The target is a response regulatory domain-containing protein from an unclassified Bacteriovorax, possibly just one domain of it: MNVLVVDDEKDLADMLEEEIESRFMCRVDTASNGLDAFIMCQKHPYDLIISDHEMPIMKGSALIIGIRTRENLNQKTPIFMVTAFSADGLDSLPELDGVTFFKKPFKMEEFLRSIGKIIA

The starting design is a 77-residue minibinder with four helices: HHHHHHHLSEEEEEVIERFKQNKDINLEFLKRLLELLEEMIEEGKKNKKKYRKLKEDFVDEAIDLLKKVIEFKEENQ

The predicted pose of the binder on its target:
């Protein structure tokens, strides 16, 4: 099982990697911006992608639109989008179908249970 | 009067340099990535709300970054 965590806040990315790997039998890759994450998604299939929206170079919604484009290994991969703001307007785009939105702040145990439903 | 120079963030510059120096980053792969991003923008023009979102989400900046790396790799083949 392989999980990608995309977040420019290193402390949060490190915490998620540690919590996910300690709870699940999986490998966690991390990316600190949308372009790196997009490249990783072109090269590697993931079982789950967890992405923040607010990040440099390429924001999370543009990242998701890009990986849902044809000829992507992760075209149908489940995605959790984590954001401090409402996802209004994003849910009307067909590329974002099947994306689960989580609002910051979130309780870690509830988040991990949701991850378990996907990868466990 | 202001001439707005395109300012690369420190993070953008680091990504560009990493991509330029990495021999394992295939030129053909980068060109395919660029094509996908440009297609995403072009398709987005058909939907004003989607196009606005793509522009707000810095897709053009990612495109410009890829073009710089591709140009460098082509010159140093």
């Amino acid at each position: 099982m392989n999980v990608l965590v995309v977040d420019d806040e290193k402390d949060l990315a490190d915490m998620l990697e540690e919590e996910i790997e300690s709870r699940f039998m999986c490998r966690v890759d991390t990316a600190s911006n949308g372009l790196d994450a997009f490249i990783m998604c072109q090269k590697h299939p993931y079982d789950l992608i967890i992405s923040d929206h607010e990040m440099p170079i390429m924001k999370g919604s543009a990242l998701i639109i890009g990986i849902r484009t044809r000829e992507n290994l992760n075209q149908k991969t489940p995605i959790f989008m984590v954001t401090a703001f409402s996802a209004d307007g994003l849910d009307s785009l067909p590329e974002l179908d099947g994306v689960t939105f989580f609002k910051k702040p979130f309780k870690m145990e509830e988040f991990l249970r949701s991850i378990g439903k996907i990868i466990a | 009067h202001h001439h707005h120079h395109h300012h690369l963030s420190e993070e953008e510059e680091e990504v560009i340099e990493r991509f330029k120096q990495n021999k394992d980053i295939n030129l053909e792969f980068l060109k395919r990535l660029l094509e996908l991003l440009e297609e995403m923008i072009e398709e987005g023009k058909k939907n004003k709300k989607k196009y606005r979102k793509l522009k707000e989400d810095f897709v053009d900046e990612a495109i410009d970054l890829l073009k710089k790396v591709i140009e460098f790799k082509e010159e140093n083949q």

The site on the target includes a nonpolar patch formed by helical L35, F38 and I39, a loop running from P56 to K59, and a helix carrying S61, A62 and I65. Charged residues such as D36, K43 and E95 lie around it. All structures and binding effects here come from computation and have not been tested experimentally. Each mutant is built on the working design, the best so far, and compared with it. Residues belong to the binder unless marked as the target's.

We begin with F19Y and G44A. F19, in helix 1, rests on target L35 and I39, while G44, in helix 2, has no lasting contact. Which binds more tightly, the mutant or the starting design?

Prediction: The mutant, by a large margin, so it becomes the working design. Y19 keeps both nonpolar contacts and adds a hydrogen bond to target D36. Tyrosine plausibly suits this boundary between greasy and charged surface, though A44, still without a steady contact, may contribute by stabilizing its helix.

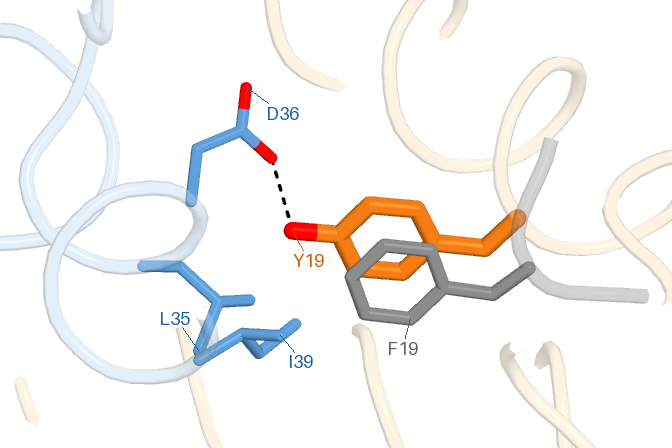
F19Y beside target L35, D36 and I39, with the old side chain gray, the new one orange and the target's residues blue. Throughout, dashed lines are the polar contacts of just the one model drawn; the text follows the consensus of the predictions, so the two can differ.

E11 in helix 1 lies against target P56, and L66 in helix 4 against target L35. Do E11I and L66W improve, impair or maintain binding?

Prediction: They likely impair it severely. The model finds no reliable placement for the binder. Tryptophan may be too bulky beside target L35, or isoleucine a poor substitute for the flexible, charged glutamate.

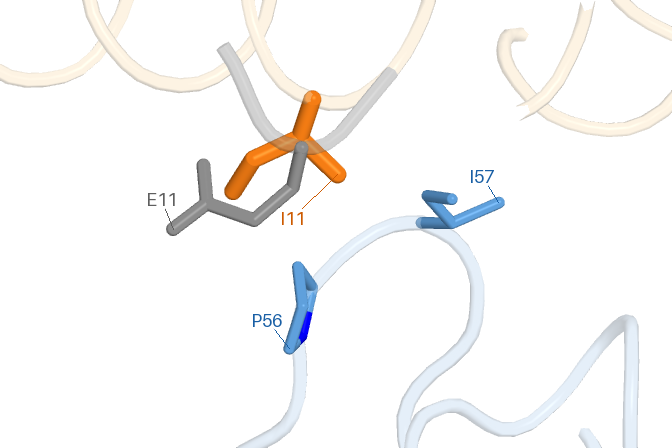
E11I with target P56 and I57.

In helix 2, F29 covers target I39 and K43, and L37 meets target F38. How do F29Y and L37Q change affinity?

Prediction: They probably lower it sharply, and the binding arrangement becomes uncertain. Both put polar groups at nonpolar contacts, where shedding water is costly without a hydrogen-bond partner. Either could be responsible.

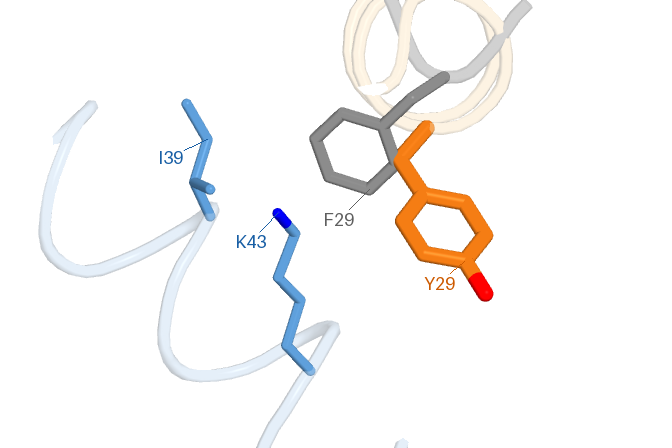
F29Y near target I39 and K43, with the mutant overlaid on the earlier design's pose.

Loop residue D24 grazes target K43, and L36 in helix 2 grazes target Q42. Are D24Y and L36F likely to strengthen binding?

Prediction: No, they probably weaken it. Yet Y24 makes a backbone hydrogen bond to target K43, and F36 reaches target F38, G66 and R70. These contacts don't explain the loss, a reminder that touching more need not mean fitting better.

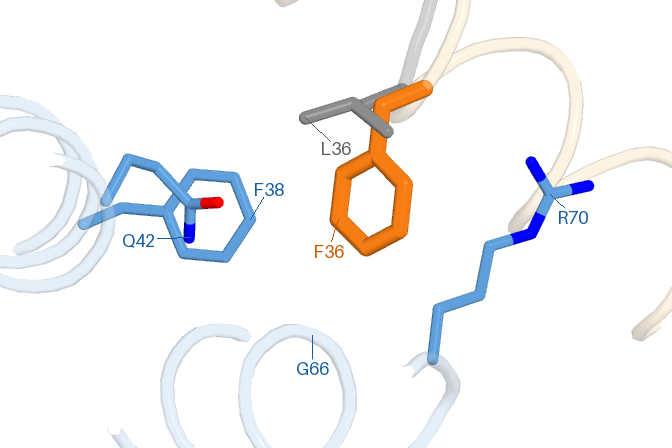
L36F among target F38, Q42, G66 and R70.

E12 and V15, a turn apart in helix 1, both lean on target I57. After E12F and V15M, which binds more tightly, the mutant or the working design?

Prediction: The working design, by far. The mutant has no dependable docked position. Two larger side chains aimed at the same isoleucine may crowd it, however well their greasy chemistry matches.

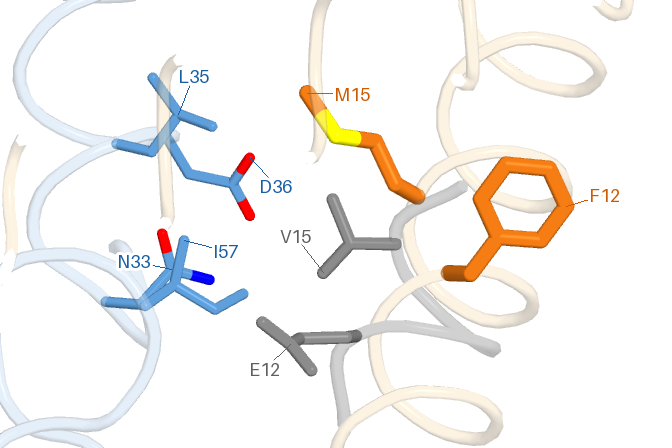
V15M and E12F with target N33, L35, D36 and I57.

F58, in the loop before helix 4, contacts target I57 and K59, and E61 in that helix just brushes target I57. Do F58L and E61H improve, impair or maintain binding?

Prediction: They likely impair it. L58 shifts to target A62, H61 settles on target I57, and helix 2 gains contacts, including a salt bridge from E39 to target R70. The interface seems to readjust, but the contacts offer no clear cause for the decline.

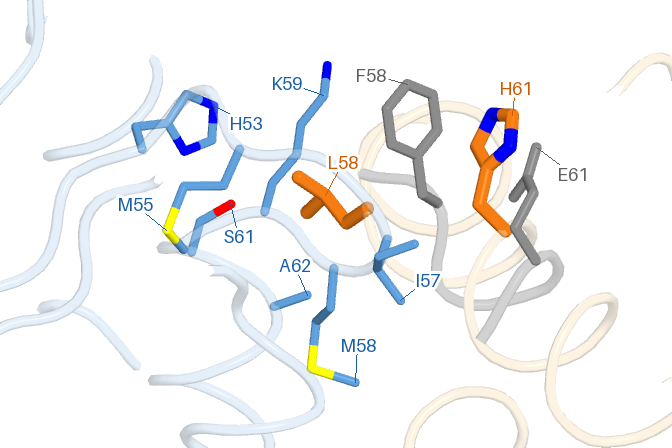
F58L and E61H near target H53, I57, M58, K59, S61 and A62.

Y19 sits on target L35 and I39 and hydrogen-bonds to target D36, while E56 in helix 3 hardly reaches target K59. How do Y19L and E56H change affinity?

Prediction: They probably lower it. H56 stays marginal, and L19 keeps only target I39. Small gains at D24 and A62 don't compensate. This supports the idea that position 19 benefits from both a ring and a hydroxyl, although E56H also removes a negative charge near a target lysine.

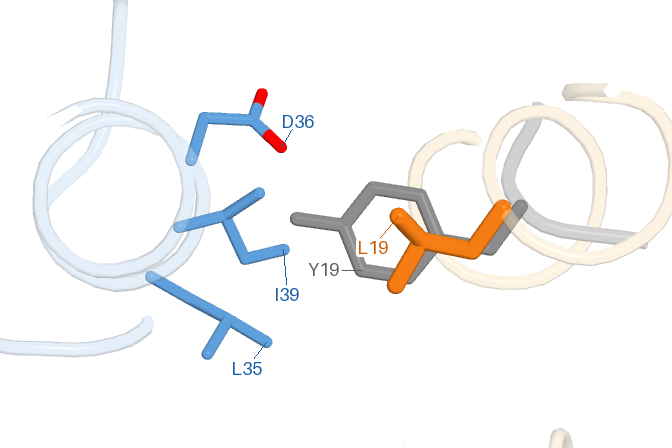
Y19L with target L35, D36 and I39.

F29 lies across target I39 and K43, and L65 in helix 4 touches target L35 and I57. Are F29Q and L65W likely to strengthen binding?

Prediction: No, they probably weaken it greatly, leaving no trustworthy model of the complex. Glutamine gives up an aromatic surface, and tryptophan may overfill the space between two branched target side chains.

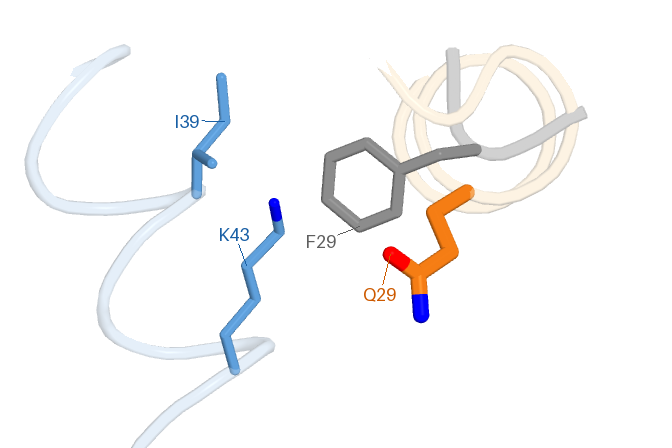
F29Q beside target I39 and K43, with the mutant superimposed on the earlier design's pose.

R18 in helix 1 forms a salt bridge with target D36. D57 in helix 3 nestles against target K59 and A62, hydrogen-bonding to both their backbones and to target S61. With R18N and D57E, does the mutant or the working design bind more tightly?

Prediction: The working design, by a wide margin. N18, short and neutral, loses the salt bridge. E57 keeps most contacts but drops the bond to the target A62 backbone, perhaps because it is a carbon longer. New contacts at E39 and A62 of the binder fail to offset these losses.

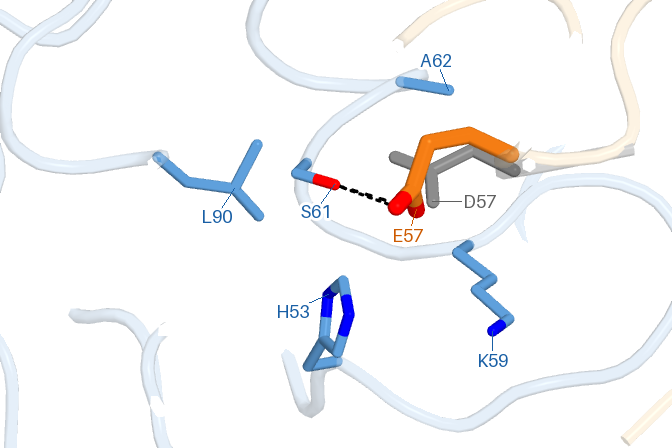
D57E among target H53, K59, S61, A62 and L90.

F58 rests on target I57 and K59, and L65 on target L35 and I57. Do F58M and L65Y improve, impair or maintain binding?

Prediction: They likely impair it badly, and the binder cannot be placed with confidence. An aromatic at 65 again accompanies a large loss, which suggests limited room, though M58 may share the blame.

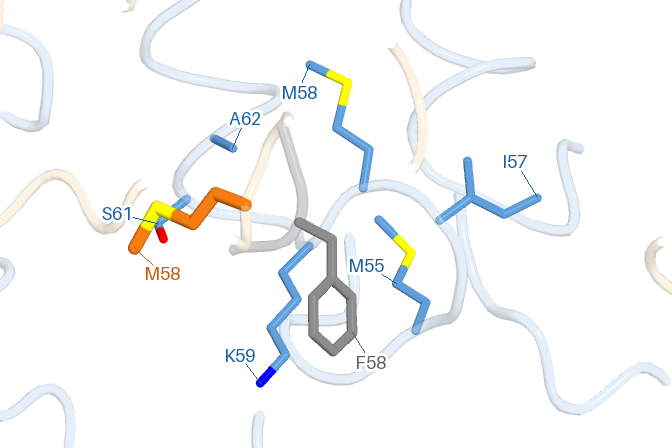
F58M near target I57, M58, K59, S61 and A62, with the mutant laid over the earlier design's pose.

E11 touches target P56, and D57 makes its hydrogen bonds to target K59, S61 and A62. How do E11L and D57N change affinity?

Prediction: They probably lower it. L11 still meets target P56, while N57, like E57, loses the bond to the target A62 backbone. Aspartate's charge and short reach may together suit this spot at the start of a target helix. However, both nonpolar replacements for E11 have also come with losses.

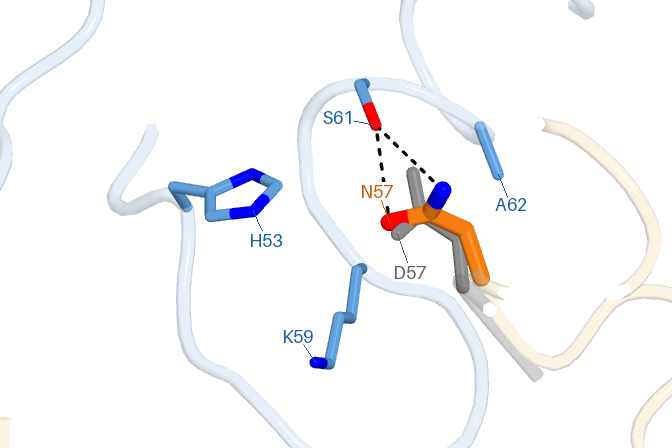
D57N with target H53, K59, S61 and A62.

M40 in helix 2 lies on target I65 and G66, and K53 in helix 3 on target L90. Are M40L and K53L likely to strengthen binding?

Prediction: No, they are probably neutral, and the working design stays. L40 trades target I65 for T69, L53 keeps target L90, and helix 2 picks up contacts with target M58 and R70. Leucine may simply do what methionine and the carbon stem of lysine already did.

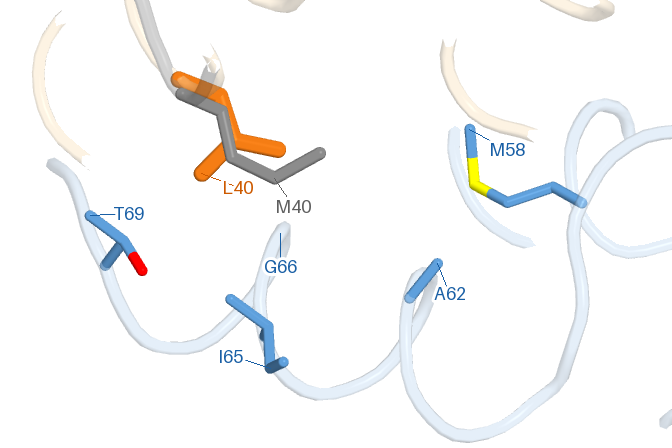
M40L beside target M58, A62, I65, G66 and T69.

In helix 4, A62 only skims target L35, I57 and M58, while L65 presses on target L35 and I57. Given A62S and L65I, which binds more tightly, the mutant or the working design?

Prediction: The mutant does, and both changes carry forward. S62 contacts target L35 and hydrogen-bonds to the backbone of target I57. I65 retains leucine's partners, and L37 now reaches target M58. A small hydroxyl and a reshaped side chain of equal size may refine a snug fit, but their shares cannot be separated.

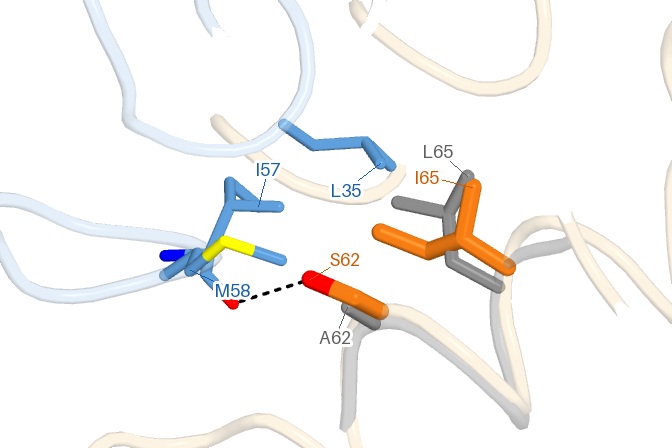
A62S and L65I with target L35, I57 and M58.

Loop residue I25 has no persistent contact, while F58 leans on target I57 and K59. Do I25L and F58G improve, impair or maintain binding?

Prediction: They likely improve it, giving a new working design. L25 lightly touches target I39 and K43, G58 skims target I57 and M58, and both L33 and L36 gain target Q42. D57 loses its bond to the target A62 backbone and S62 its bond to target I57, so neither seems indispensable. Glycine may let the loop bend in ways that leucine and methionine cannot, though the contacts alone don't account for the gain.

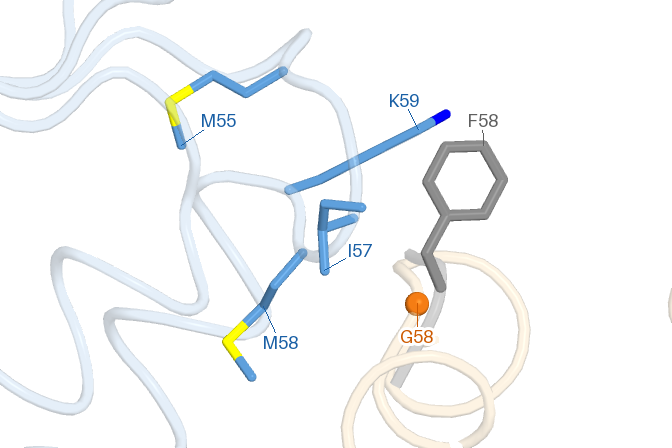
F58G near target M55, I57, M58 and K59.

E43 in helix 2 makes glancing contact with target T69, and I65 sits against target L35 and I57. How do E43S and I65Y change affinity?

Prediction: They probably lower it drastically, with no convincing bound arrangement. Since E43 is peripheral, tyrosine is the likelier cause. Every mutant with an aromatic at 65 has fared this way, each with a different companion change.

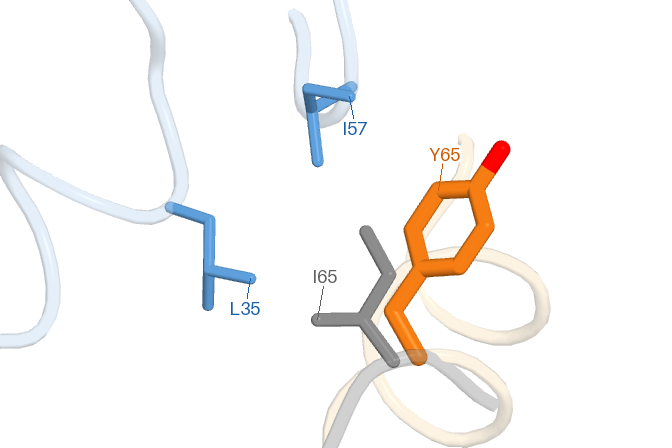
I65Y beside target L35 and I57, with the mutant overlaid on the earlier design's pose.

M40 contacts target I65 and G66, while D60 in helix 4 has no regular partner on the target. Are M40L and D60N likely to strengthen binding?

Prediction: No, they are probably neutral, so neither is kept. L40 moves over to target T69, and N60 remains uninvolved. Position 40 again appears to accept either nonpolar side chain.

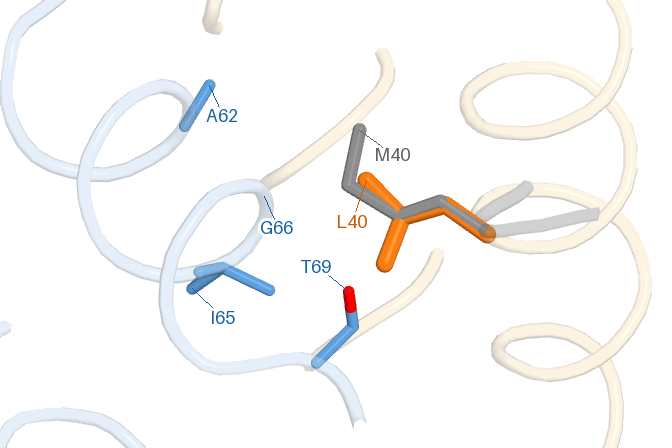
M40L with target A62, I65, G66 and T69.

L36 lies against target F38 and Q42, and F72 in helix 4 makes no sustained contact. After L36I and F72W, which binds more tightly, the mutant or the working design?

Prediction: Neither; they look equivalent, and the working design stands. I36 keeps target F38 and swaps Q42 for R70, while W72 stays out of the interface. A similarly sized aliphatic residue seems easier to accommodate at 36 than phenylalanine was.

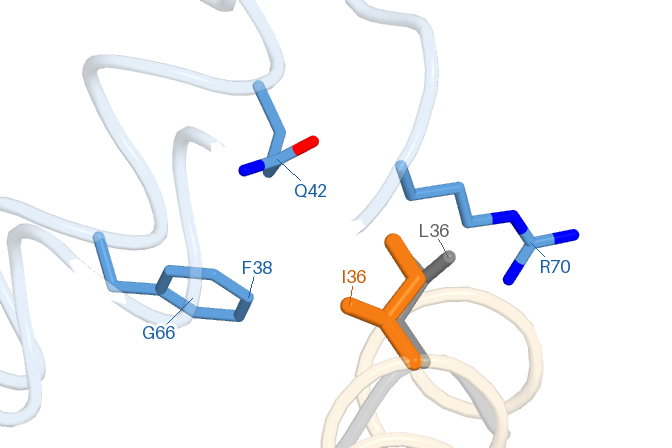
L36I among target F38, Q42, G66 and R70.

E12 rests on target I57, which E61 only brushes. Do E12Q and E61D improve, impair or maintain binding?

Prediction: They likely maintain it, and are not adopted. Both contacts persist as before. Position 12 apparently needs no charge, so the earlier loss with E12F and V15M more plausibly reflects shape or bulk.

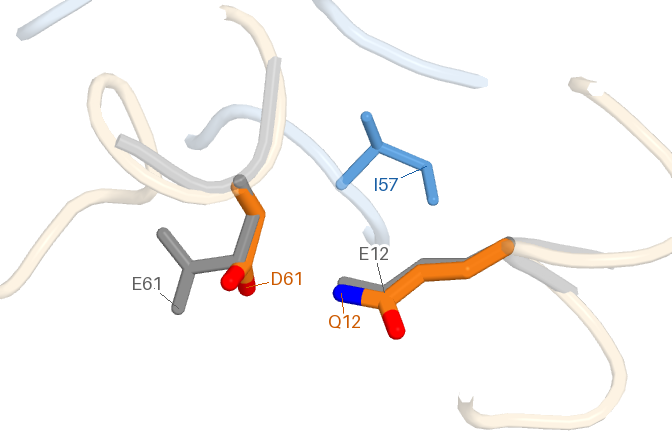
E12Q and E61D beside target I57.

The best design overall carries F19Y, I25L, G44A, F58G, A62S and L65I. It has a confidently modeled interface and is predicted to bind far better than the start.

Its sequence is: HHHHHHHLSEEEEEVIERYKQNKDLNLEFLKRLLELLEEMIEEAKKNKKKYRKLKEDGVDESIDILKKVIEFKEENQ

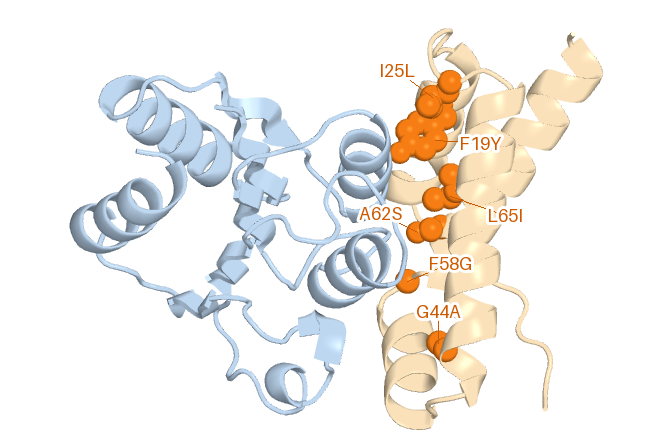
The final complex, with the target pale blue, the binder pale orange and the side chains that differ from the start as orange spheres.

For this target, the predictions favor a closely fitted nonpolar center with polar partners at its edges. F29, L33, L36 and L37 cover the patch around target F38 and I39, while V15 and a leucine-sized residue at 65 meet target I57. Tyrosine at 19 spans target L35 and I39 and hydrogen-bonds to target D36, which also pairs with R18. Aspartate is the favored choice at 57, against target K59 and S61, and the best design follows it with glycine at 58 and a small serine at 62. Salt bridges from E39 to target R70 and from K50 to target E95 line the rim.

Conservative swaps look tolerated at 12, 36, 40 and 61, as does leucine at 53. The clearest thing to avoid is an aromatic at 65. Because changes came in pairs, the other warnings are less certain: more polar residues at 29 or 37, nonpolar ones at 11, extra bulk at 12, 15, 36 or 66, and giving up R18, Y19 or D57 all accompany weaker predicted binding.